Q: The target is a RICIN domain-containing protein from Streptomyces fuscigenes: MSGSPQALGHILPAGTDSGAPATSAARRPGSPAQKQPAPRPGSRESTGKITGPGNVHMCLGAVGTGDQAPAGTAVELLHCSHSERLQWTMRADHTVRALGKCLDVVGAGLENNSKLQLSTCAGTDGERWAPTPDGSLQNPRSRRCLDDPAAATDIGTRVQIYDCNGLYTQHWSTPRIP

The starting antibody Fv has a heavy chain (HC) and a light chain (LC), each numbered sequentially: VH: QVQLTESGPGLVAPSQSLSITCTVSGFSLTDYHVHWVRQPPGKGLEWLVVILSDGKKYYNSALKSRLSISKDNSKSQVFLKMNSLQTDDTAMYYCARLPPFDYWGQGTTLTVSS VL: DIELTQSPATLSVTPGDSVSLSCRASQSVYRALHWYQQKSHESPRLLIKYATTLESGIPSRFSGSGSGTDFTLSINSVETEDFGMYFCQQNLAYPLTFGGGTKLEIK

A model of the two together, with the target as the first chain:
């Protein structure tokens, strides 16, 4: 009964995060049987692609290759593929994660046009993203939204934060959190 | 059920002000943007203004000096005010949520006439 | 302001015909273009969003195509309930704008 994605409300308990598993390979020792799992059908996180405004073939992604990324790795619009670098987990703690790291604003920036990167998840408001029904992702620290600058469809476009405006450039398709 | 309903004065004299209310149900104004759009008789649609879920506002610049928008989240109401009405402000006034506009009210008619 | 120009202004057809309605933008709106139907004495109804995506509950005889500046709404085998006005609308930039509309009428 390890997390399966399922749909339910907007109550997102503060999740646990951070920390590589200990050496107990293959095993995730959890509290007895209830905790991670209290009956469900609800997964508290969902994993999948985040696609750019109006184009399902452009995916938000961590720049580079392989299955690991250091903190500071840039986040751009890339061709969608099965790469792990395009797989984002929407977590109950409101973090958005790829490769074990958190989507965050470079340099703790608050201003329009500040670019995004992967950061070590530290529990700050800078790494939280609140989804809205119009497809926007709001960053509480900056009070700005994830933005596709100039509606770019070019591979390698650095995504940014910008004043939340309800326009097409801020409408993302994300994995749904049940 | 998602529903938007406009209510307004119907008939107003030139130079007076319009006040119309959009009452919504089935969704929260803290989650959705609400727009005002008007349609003169027999003519096309003209976008007027939006109030975003977070309270930010954007106006059609051609009308900005005469428009104001506000909302009361707890009453599920959005308010449009337009000053200095003239006869060419005669139209059906709609509220709608989100672009793309997935739900519209039924509209309320404003006639500006002496 | 981004101007949307629809053509033709009026299209007279018989039920069963297939038709295409055009919307042209004065500058690229990418895929930020949506289509609405408005029947007589009714509010507009969303048909197509983001140029090509059919809104839930809309019959599959409706389809949208295009990107950038040139967009088309197609109705395959028009039914009697399809007669009315059709508008395109962009949300790339404020002010949001609509096209002037195409009237689809029975011949």
């Amino acid at each position: 009964m390890s997390g399966s994605p399922q749909a339910l409300g907007h109550i997102l308990p503060a999740g646990t995060d951070s920390g590589a598993p200990a050496t107990s390979a293959a095993r995730r020792p959890g509290s007895p049987a209830q905790k991670q799992p209290a009956p469900r059908p609800g997964s508290r996180e969902s994993t999948g692609k985040i696609t750019g405004p109006g184009n399902v073939h452009m995916c938000l992604g961590a720049v580079g290759t392989g299955d690991q990324a250091p903190a500071g790795t840039a986040v751009e619009l890339l061709h969608c593929s099965h790469s792990e670098r395009l797989q984002w987990t929407m977590r109950a703690d409101h973090t958005v994660r790829a490769l074990g790291k958190c989507l965050d604003v470079v340099g703790a920036g608050l201003e329009n046009n500040s670019k995004l990167q992967l950061s070590t998840c530290a529990g700050t408001d800078g790494e939280r993203w609140a989804p809205t029904p119009d497809g926007s992702l709001q960053n509480p620290r900056s009070r700005r939204c994830l933005d596709d600058p100039a509606a770019a469809t070019d591979i390698g476009t650095r995504v940014q934060i910008y004043d939340c405006n309800g326009l097409y450039t801020q409408h993302w398709s994300t994995p749904r959190i049940p | 059920q998602v529903q938007l309903t406009e209510s307004g004065p119907g008939l107003v004299a030139p130079s007076q002000s319009l006040s119309i209310t959009c009452t919504v149900s089935g969704f929260s104004l803290t989650d959705y943007h609400v727009h005002w759009v008007r349609q003169p008789p027999g003519k096309g649609l003209e976008w007027l203004v939006v109030i975003l879920s977070d309270g930010k506002k954007y106006y059609n610049s051609a009308l900005k000096s005469r428009l104001s928008i506000s909302k009361d989240n707890s009453k599920s109401q959005v308010f449009l005010k337009m000053n200095s009405l003239q006869t060419d402000d005669t139209a059906m006034y709609y509220c709608a949520r989100l672009p793309p506009f997935d739900y519209w009210g039924q509209g309320t008619t404003l006639t500006v006439s002496s | 302001d981004i101007e949307l120009t629809q053509s033709p202004a009026t299209l007279s057809v018989t039920p069963g015909d297939s038709v295409s309605l055009s919307c042209r933008a004065s500058q690229s709106v990418y895929r930020a273009l949506h289509w609405y139907q408005q029947k007589s004495h009714e509010s507009p109804r969303l048909l197509i969003k983001y140029a090509t995506t059919l809104e839930s509950g809309i019959p599959s005889r409706f389809s949208g195509s295009g990107s950038g500046t040139d967009f088309t709404l197609s109705i395959n085998s028009v039914e009697t309930e399809d007669f009315g006005m059709y508008f395109c609308q962009q949300n790339l930039a404020y002010p949001l704008t609509f096209g002037g509309g195409t009237k689809l009428e029975i011949k």

All structures and binding outcomes here are computed, not measured.

What does phenylalanine in place of HC Tyr32, in CDR-H1, do?

A: It comes out level with the start and is not kept. The pose shifts, but either ring rests on target Pro133, so the hydroxyl seems dispensable.

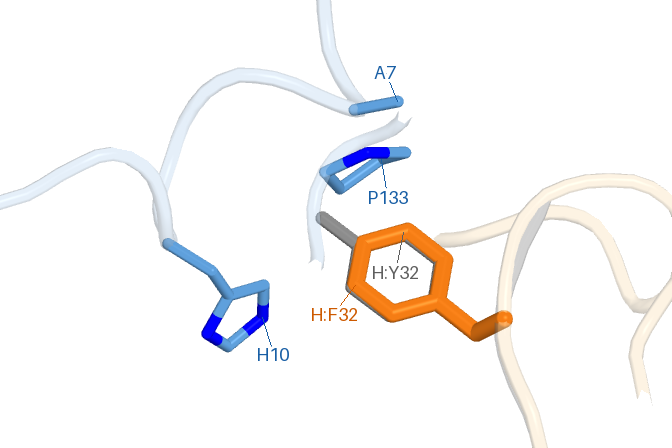
Phenylalanine in place of HC Tyr32 near target Pro133, with the old side chain gray, the new orange and target residues blue. Each close-up shows one of several predicted models, with close polar atoms joined by dashes; the text goes by what most predictions agree on, which may be fewer bonds.

Q: What about phenylalanine in place of HC Ser53 (CDR-H2), with glutamate in place of LC Ala93 (CDR-L3)?

A: The pair is predicted to stabilize the complex and becomes the running best. Serine had no lasting contact, whereas the ring reaches target Thr132, Gln138 and Cys164. LC 93 only grazes target Leu167 either way. The newly covered surface is a plausible cause, though neither mutation is tested alone.

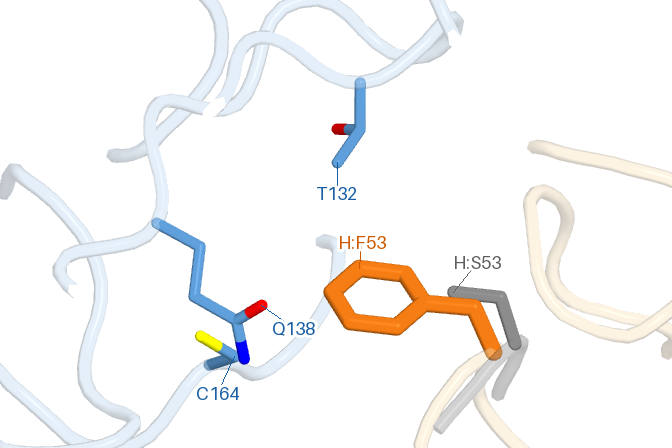
Phenylalanine in place of HC Ser53, with target Thr132, Gln138 and Cys164.

Q: And tryptophan in place of HC Leu52 plus isoleucine in place of HC Lys56, both in CDR-H2?

A: This step comes out behind in the prediction. Tryptophan extends leucine's contact with target Asn165 to Cys164 and Gly166, while isoleucine loses lysine's faint touch on Asp163 and Cys164. The pose moves and HC Phe53 leaves target Gln138, perhaps because the loop is crowded.

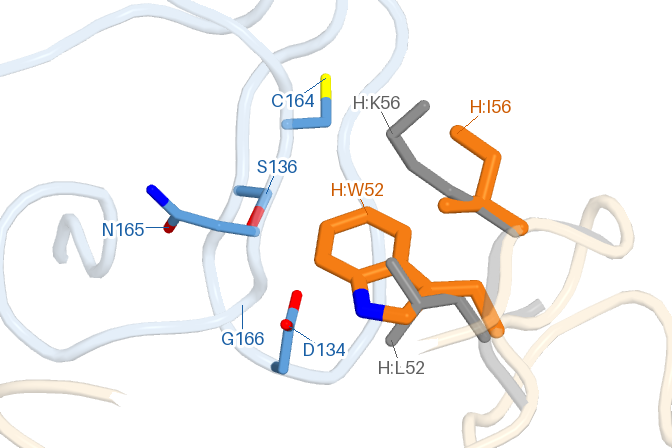
Tryptophan in place of HC Leu52 and isoleucine in place of HC Lys56, near target Cys164, Asn165 and Gly166.

Q: How about isoleucine in place of HC Leu52, with arginine in place of LC Tyr50 (CDR-L2)?

A: The prediction hardly moves, so the running best stands. Isoleucine keeps target Asn165 and adds Cys164. Arginine gives up tyrosine's packing on target Gly54 and Tyr168 and its hydrogen bond to His171. Gains and losses may cancel.

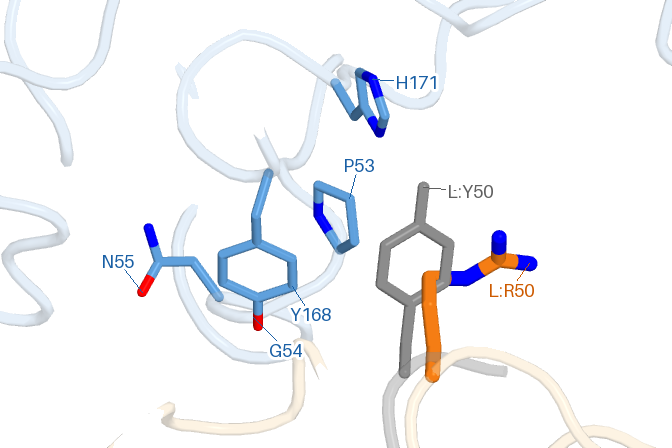
Arginine in place of LC Tyr50, with target Gly54, Tyr168 and His171.

Q: Does glutamine in place of HC Leu98, in CDR-H3, matter?

A: It is expected to make little difference and is left out. Both side chains lie against target Asp134, so this spot appears to accept a polar residue of similar size.

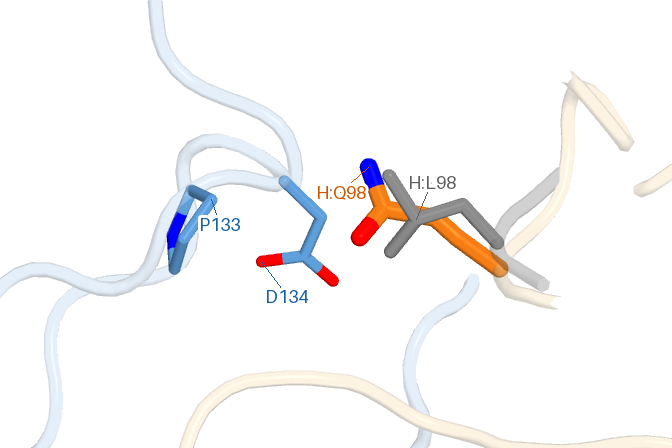
Glutamine in place of HC Leu98, beside target Pro133 and Asp134.

Q: What follows from tyrosine in place of LC Thr53 (CDR-L2) and methionine in place of LC Leu92 (CDR-L3)?

A: Together they are expected to hurt. Tyrosine loses threonine's slight contact with target Asn55. Methionine settles on target Ala151, where leucine only brushed that residue and Leu167 through Thr169. The pose shifts, and the contacts do not single out a cause.

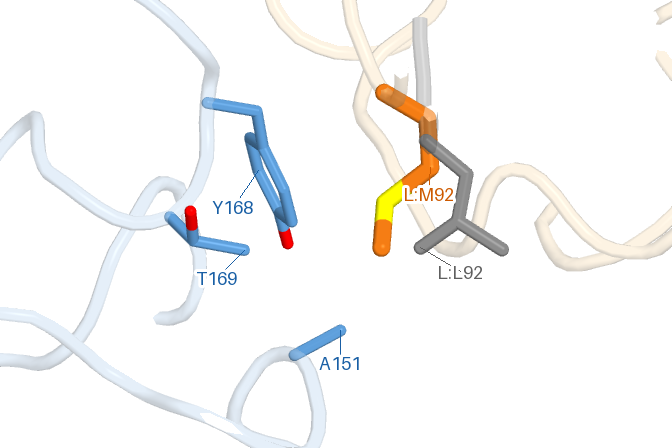
Methionine in place of LC Leu92, with target Ala151, Tyr168 and Thr169.

Q: Suppose tryptophan in place of HC Leu52 comes with glutamine in place of LC Tyr30 (CDR-L1)?

A: That is predicted to destabilize the complex severely. Leucine lay against target Asn165, and tyrosine against Ala151, Thr153 and Tyr168; now no reliable pose emerges to compare. Both steps with tryptophan at HC 52 fall behind, suggesting it is too bulky, but each includes another mutation.

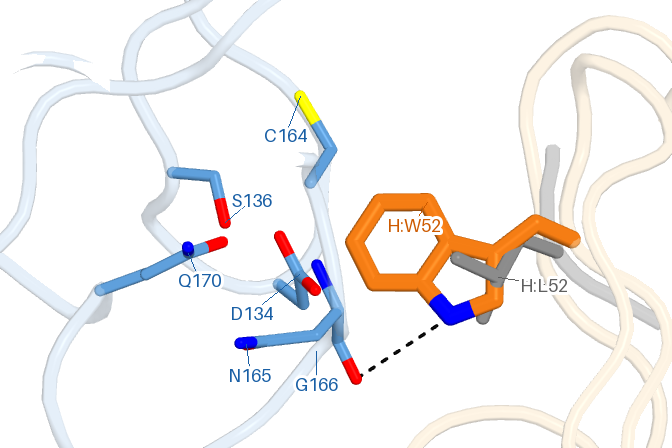
Tryptophan in place of HC Leu52, with target Cys164, Asn165 and Gly166 in an uncertain pose.

Q: What about lysine in place of HC Tyr58, in CDR-H2?

A: It comes out about even and is not adopted. Tyrosine's contact with target Asn165 disappears, as does that of HC Phe53 with target Gln138. The contacts do not explain why this costs so little.

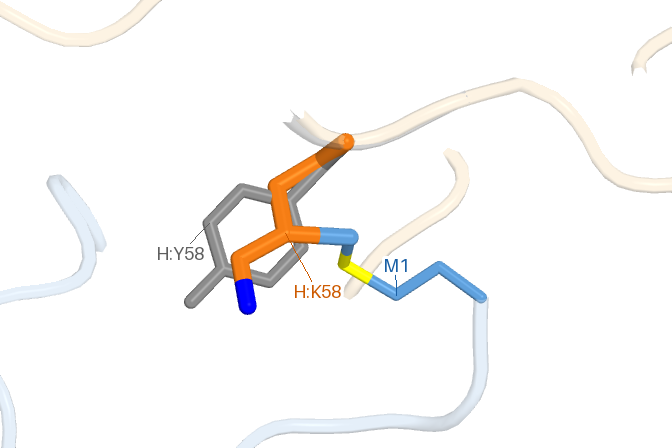
Lysine in place of HC Tyr58, with target Met1.

Q: And phenylalanine in place of that same HC Tyr58?

A: Again the predicted binding is much the same, and tyrosine stays. The ring still meets target Asn165 in a shifted pose. Given the lysine result, neither ring nor hydroxyl looks essential at this stage.

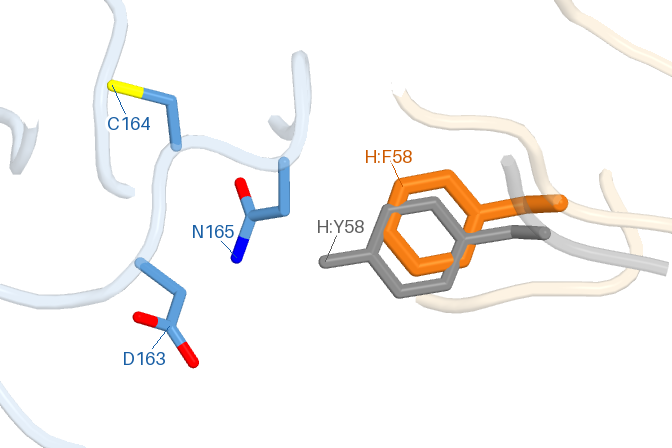
Phenylalanine in place of HC Tyr58, near target Asp163, Cys164 and Asn165.

Q: How does tryptophan fare in place of both HC Tyr32 and LC Tyr30?

A: The design falls behind in the prediction. HC 32 stays on target Pro133, while LC 30 keeps target Ala151, Thr153 and Tyr168 and adds a hydrogen bond to the Ala151 backbone. The contacts show no reason for the loss, though the larger rings may fit less comfortably.

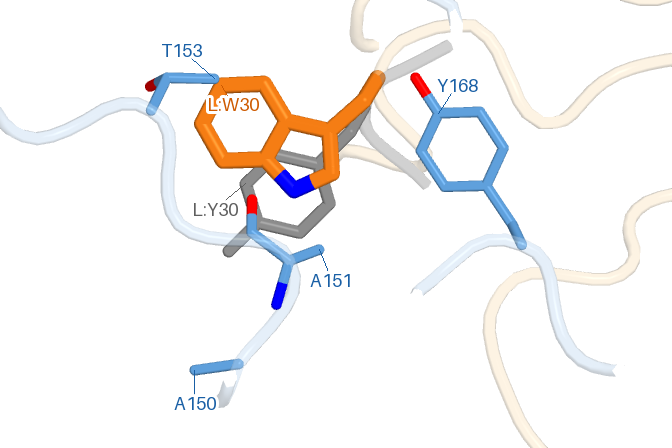
Tryptophan in place of LC Tyr30, with target Ala151, Thr153 and Tyr168.

Q: What of leucine in place of HC Tyr32?

A: It is expected to hurt. Leucine keeps target Pro133 and adds Asp134, but neighboring HC Asp31 loses its hold on that proline. Since phenylalanine is tolerated, a flat, six-membered ring probably suits the proline better than a branched chain.

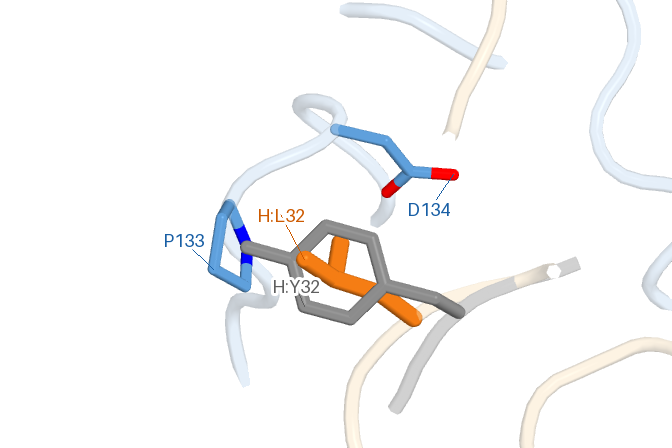
Leucine in place of HC Tyr32, beside target Pro133 and Asp134.

Q: What happens with threonine in place of HC Pro99 (CDR-H3) and isoleucine in place of LC Leu92?

A: This pair comes out ahead in the prediction and is the new running best. HC 99 only skims target Gly166 and His171, before and after. Isoleucine turns leucine's glancing contact with target Tyr168 into real packing, and in the shifted pose HC Tyr58 hydrogen-bonds to the target's Cys164 backbone. That bond also appears in steps that bring no gain, so the fit against Tyr168 is a likelier explanation, though threonine may contribute.

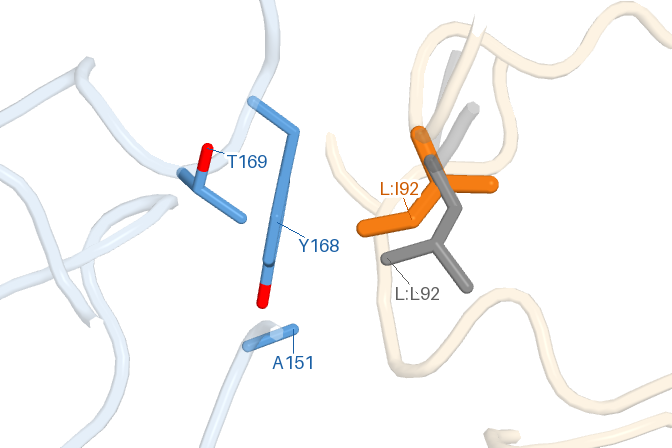
Isoleucine in place of LC Leu92, with target Ala151, Tyr168 and Thr169.

Q: And glycine in place of the new LC Ile92?

A: It is predicted to destabilize the complex sharply. The pose changes, and glycine merely brushes target Tyr168 and a few other residues. Losing the side chain probably uncovers the aromatic ring and may loosen the loop.

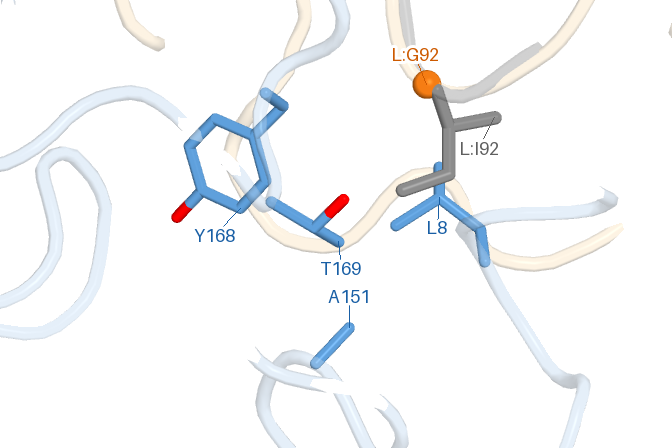
Glycine in place of LC Ile92, near target Leu8, Ala151 and Tyr168.

Q: Does threonine in place of HC Asp31, in CDR-H1, change anything?

A: The prediction is essentially unchanged, so aspartate remains. Both sit against target Pro133, a contact that apparently needs no negative charge.

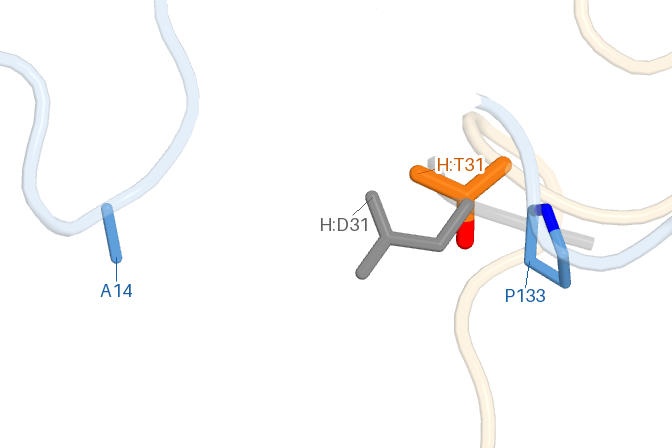
Threonine in place of HC Asp31, near target Pro133.

Q: What about lysine in place of LC Tyr30?

A: It is expected to help, and it joins the running best. Tyrosine lay on target Ala151 and Tyr168. Lysine keeps Tyr168 and hydrogen-bonds to the Ala151 backbone, while the pose adjusts so that LC Ile92 also reaches target Ala151. Tryptophan made a bond to the same backbone in a losing pair, so lysine's slim shape or charge may matter too.

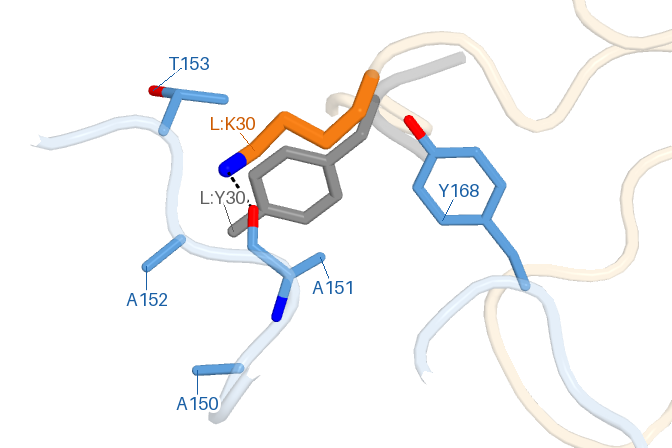
Lysine in place of LC Tyr30, with target Ala151 and Tyr168.

Q: And alanine in place of HC Lys56, with serine in place of LC Tyr94 (CDR-L3)?

A: These come out far behind in the prediction. Alanine loses lysine's contact with target Cys164 and only grazes His171. Serine still meets target Leu167 but lacks tyrosine's hydrogen bond to the Asn165 backbone. The pose shifts, and HC Leu98 leaves target Asp134. Both short side chains seem to lack reach, but their effects cannot be separated.

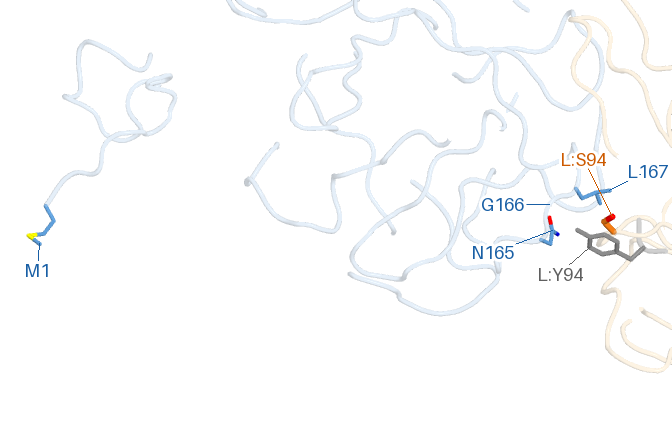
Serine in place of LC Tyr94, near target Asn165, Gly166 and Leu167.

Q: Which design is best overall?

A: The one with HC Phe53 and Thr99 and LC Lys30, Ile92 and Glu93. It comes out far ahead of the start in the prediction, with a confidently modelled interface: VH: QVQLTESGPGLVAPSQSLSITCTVSGFSLTDYHVHWVRQPPGKGLEWLVVILFDGKKYYNSALKSRLSISKDNSKSQVFLKMNSLQTDDTAMYYCARLTPFDYWGQGTTLTVSS VL: DIELTQSPATLSVTPGDSVSLSCRASQSVKRALHWYQQKSHESPRLLIKYATTLESGIPSRFSGSGSGTDFTLSINSVETEDFGMYFCQQNIEYPLTFGGGTKLEIK

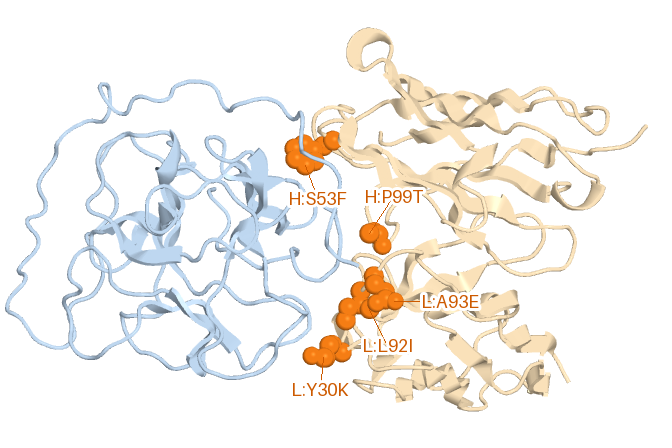
The final complex, target pale blue and binder pale orange, with side chains that differ from the start as orange spheres.

Q: What does this target want from a binder?

A: The predictions favor surrounding target Tyr168, with a branched hydrophobic side chain at LC 92 and lysine at LC 30, which also bonds to the target's Ala151 backbone. LC Arg31, Ala32, Tyr50 and Asn91 complete that setting.

They also favor a six-membered ring at HC 32 against target Pro133 and, from paired mutations, a ring at HC 53 over target Thr132 and Gln138. Along target Cys164 to Leu167, they support keeping a medium aliphatic residue at HC 52, lysine at HC 56 and tyrosine at LC 94. HC His33, never varied, hydrogen-bonds to target Asp134, while HC 31, 58 and 98 tolerate the replacements tried.

The predictions argue against glycine at LC 92, leucine at HC 32 and shortening HC 56 and LC 94 together. Tryptophan at HC 32, HC 52 or LC 30 is also suspect, though it appears only in paired mutations.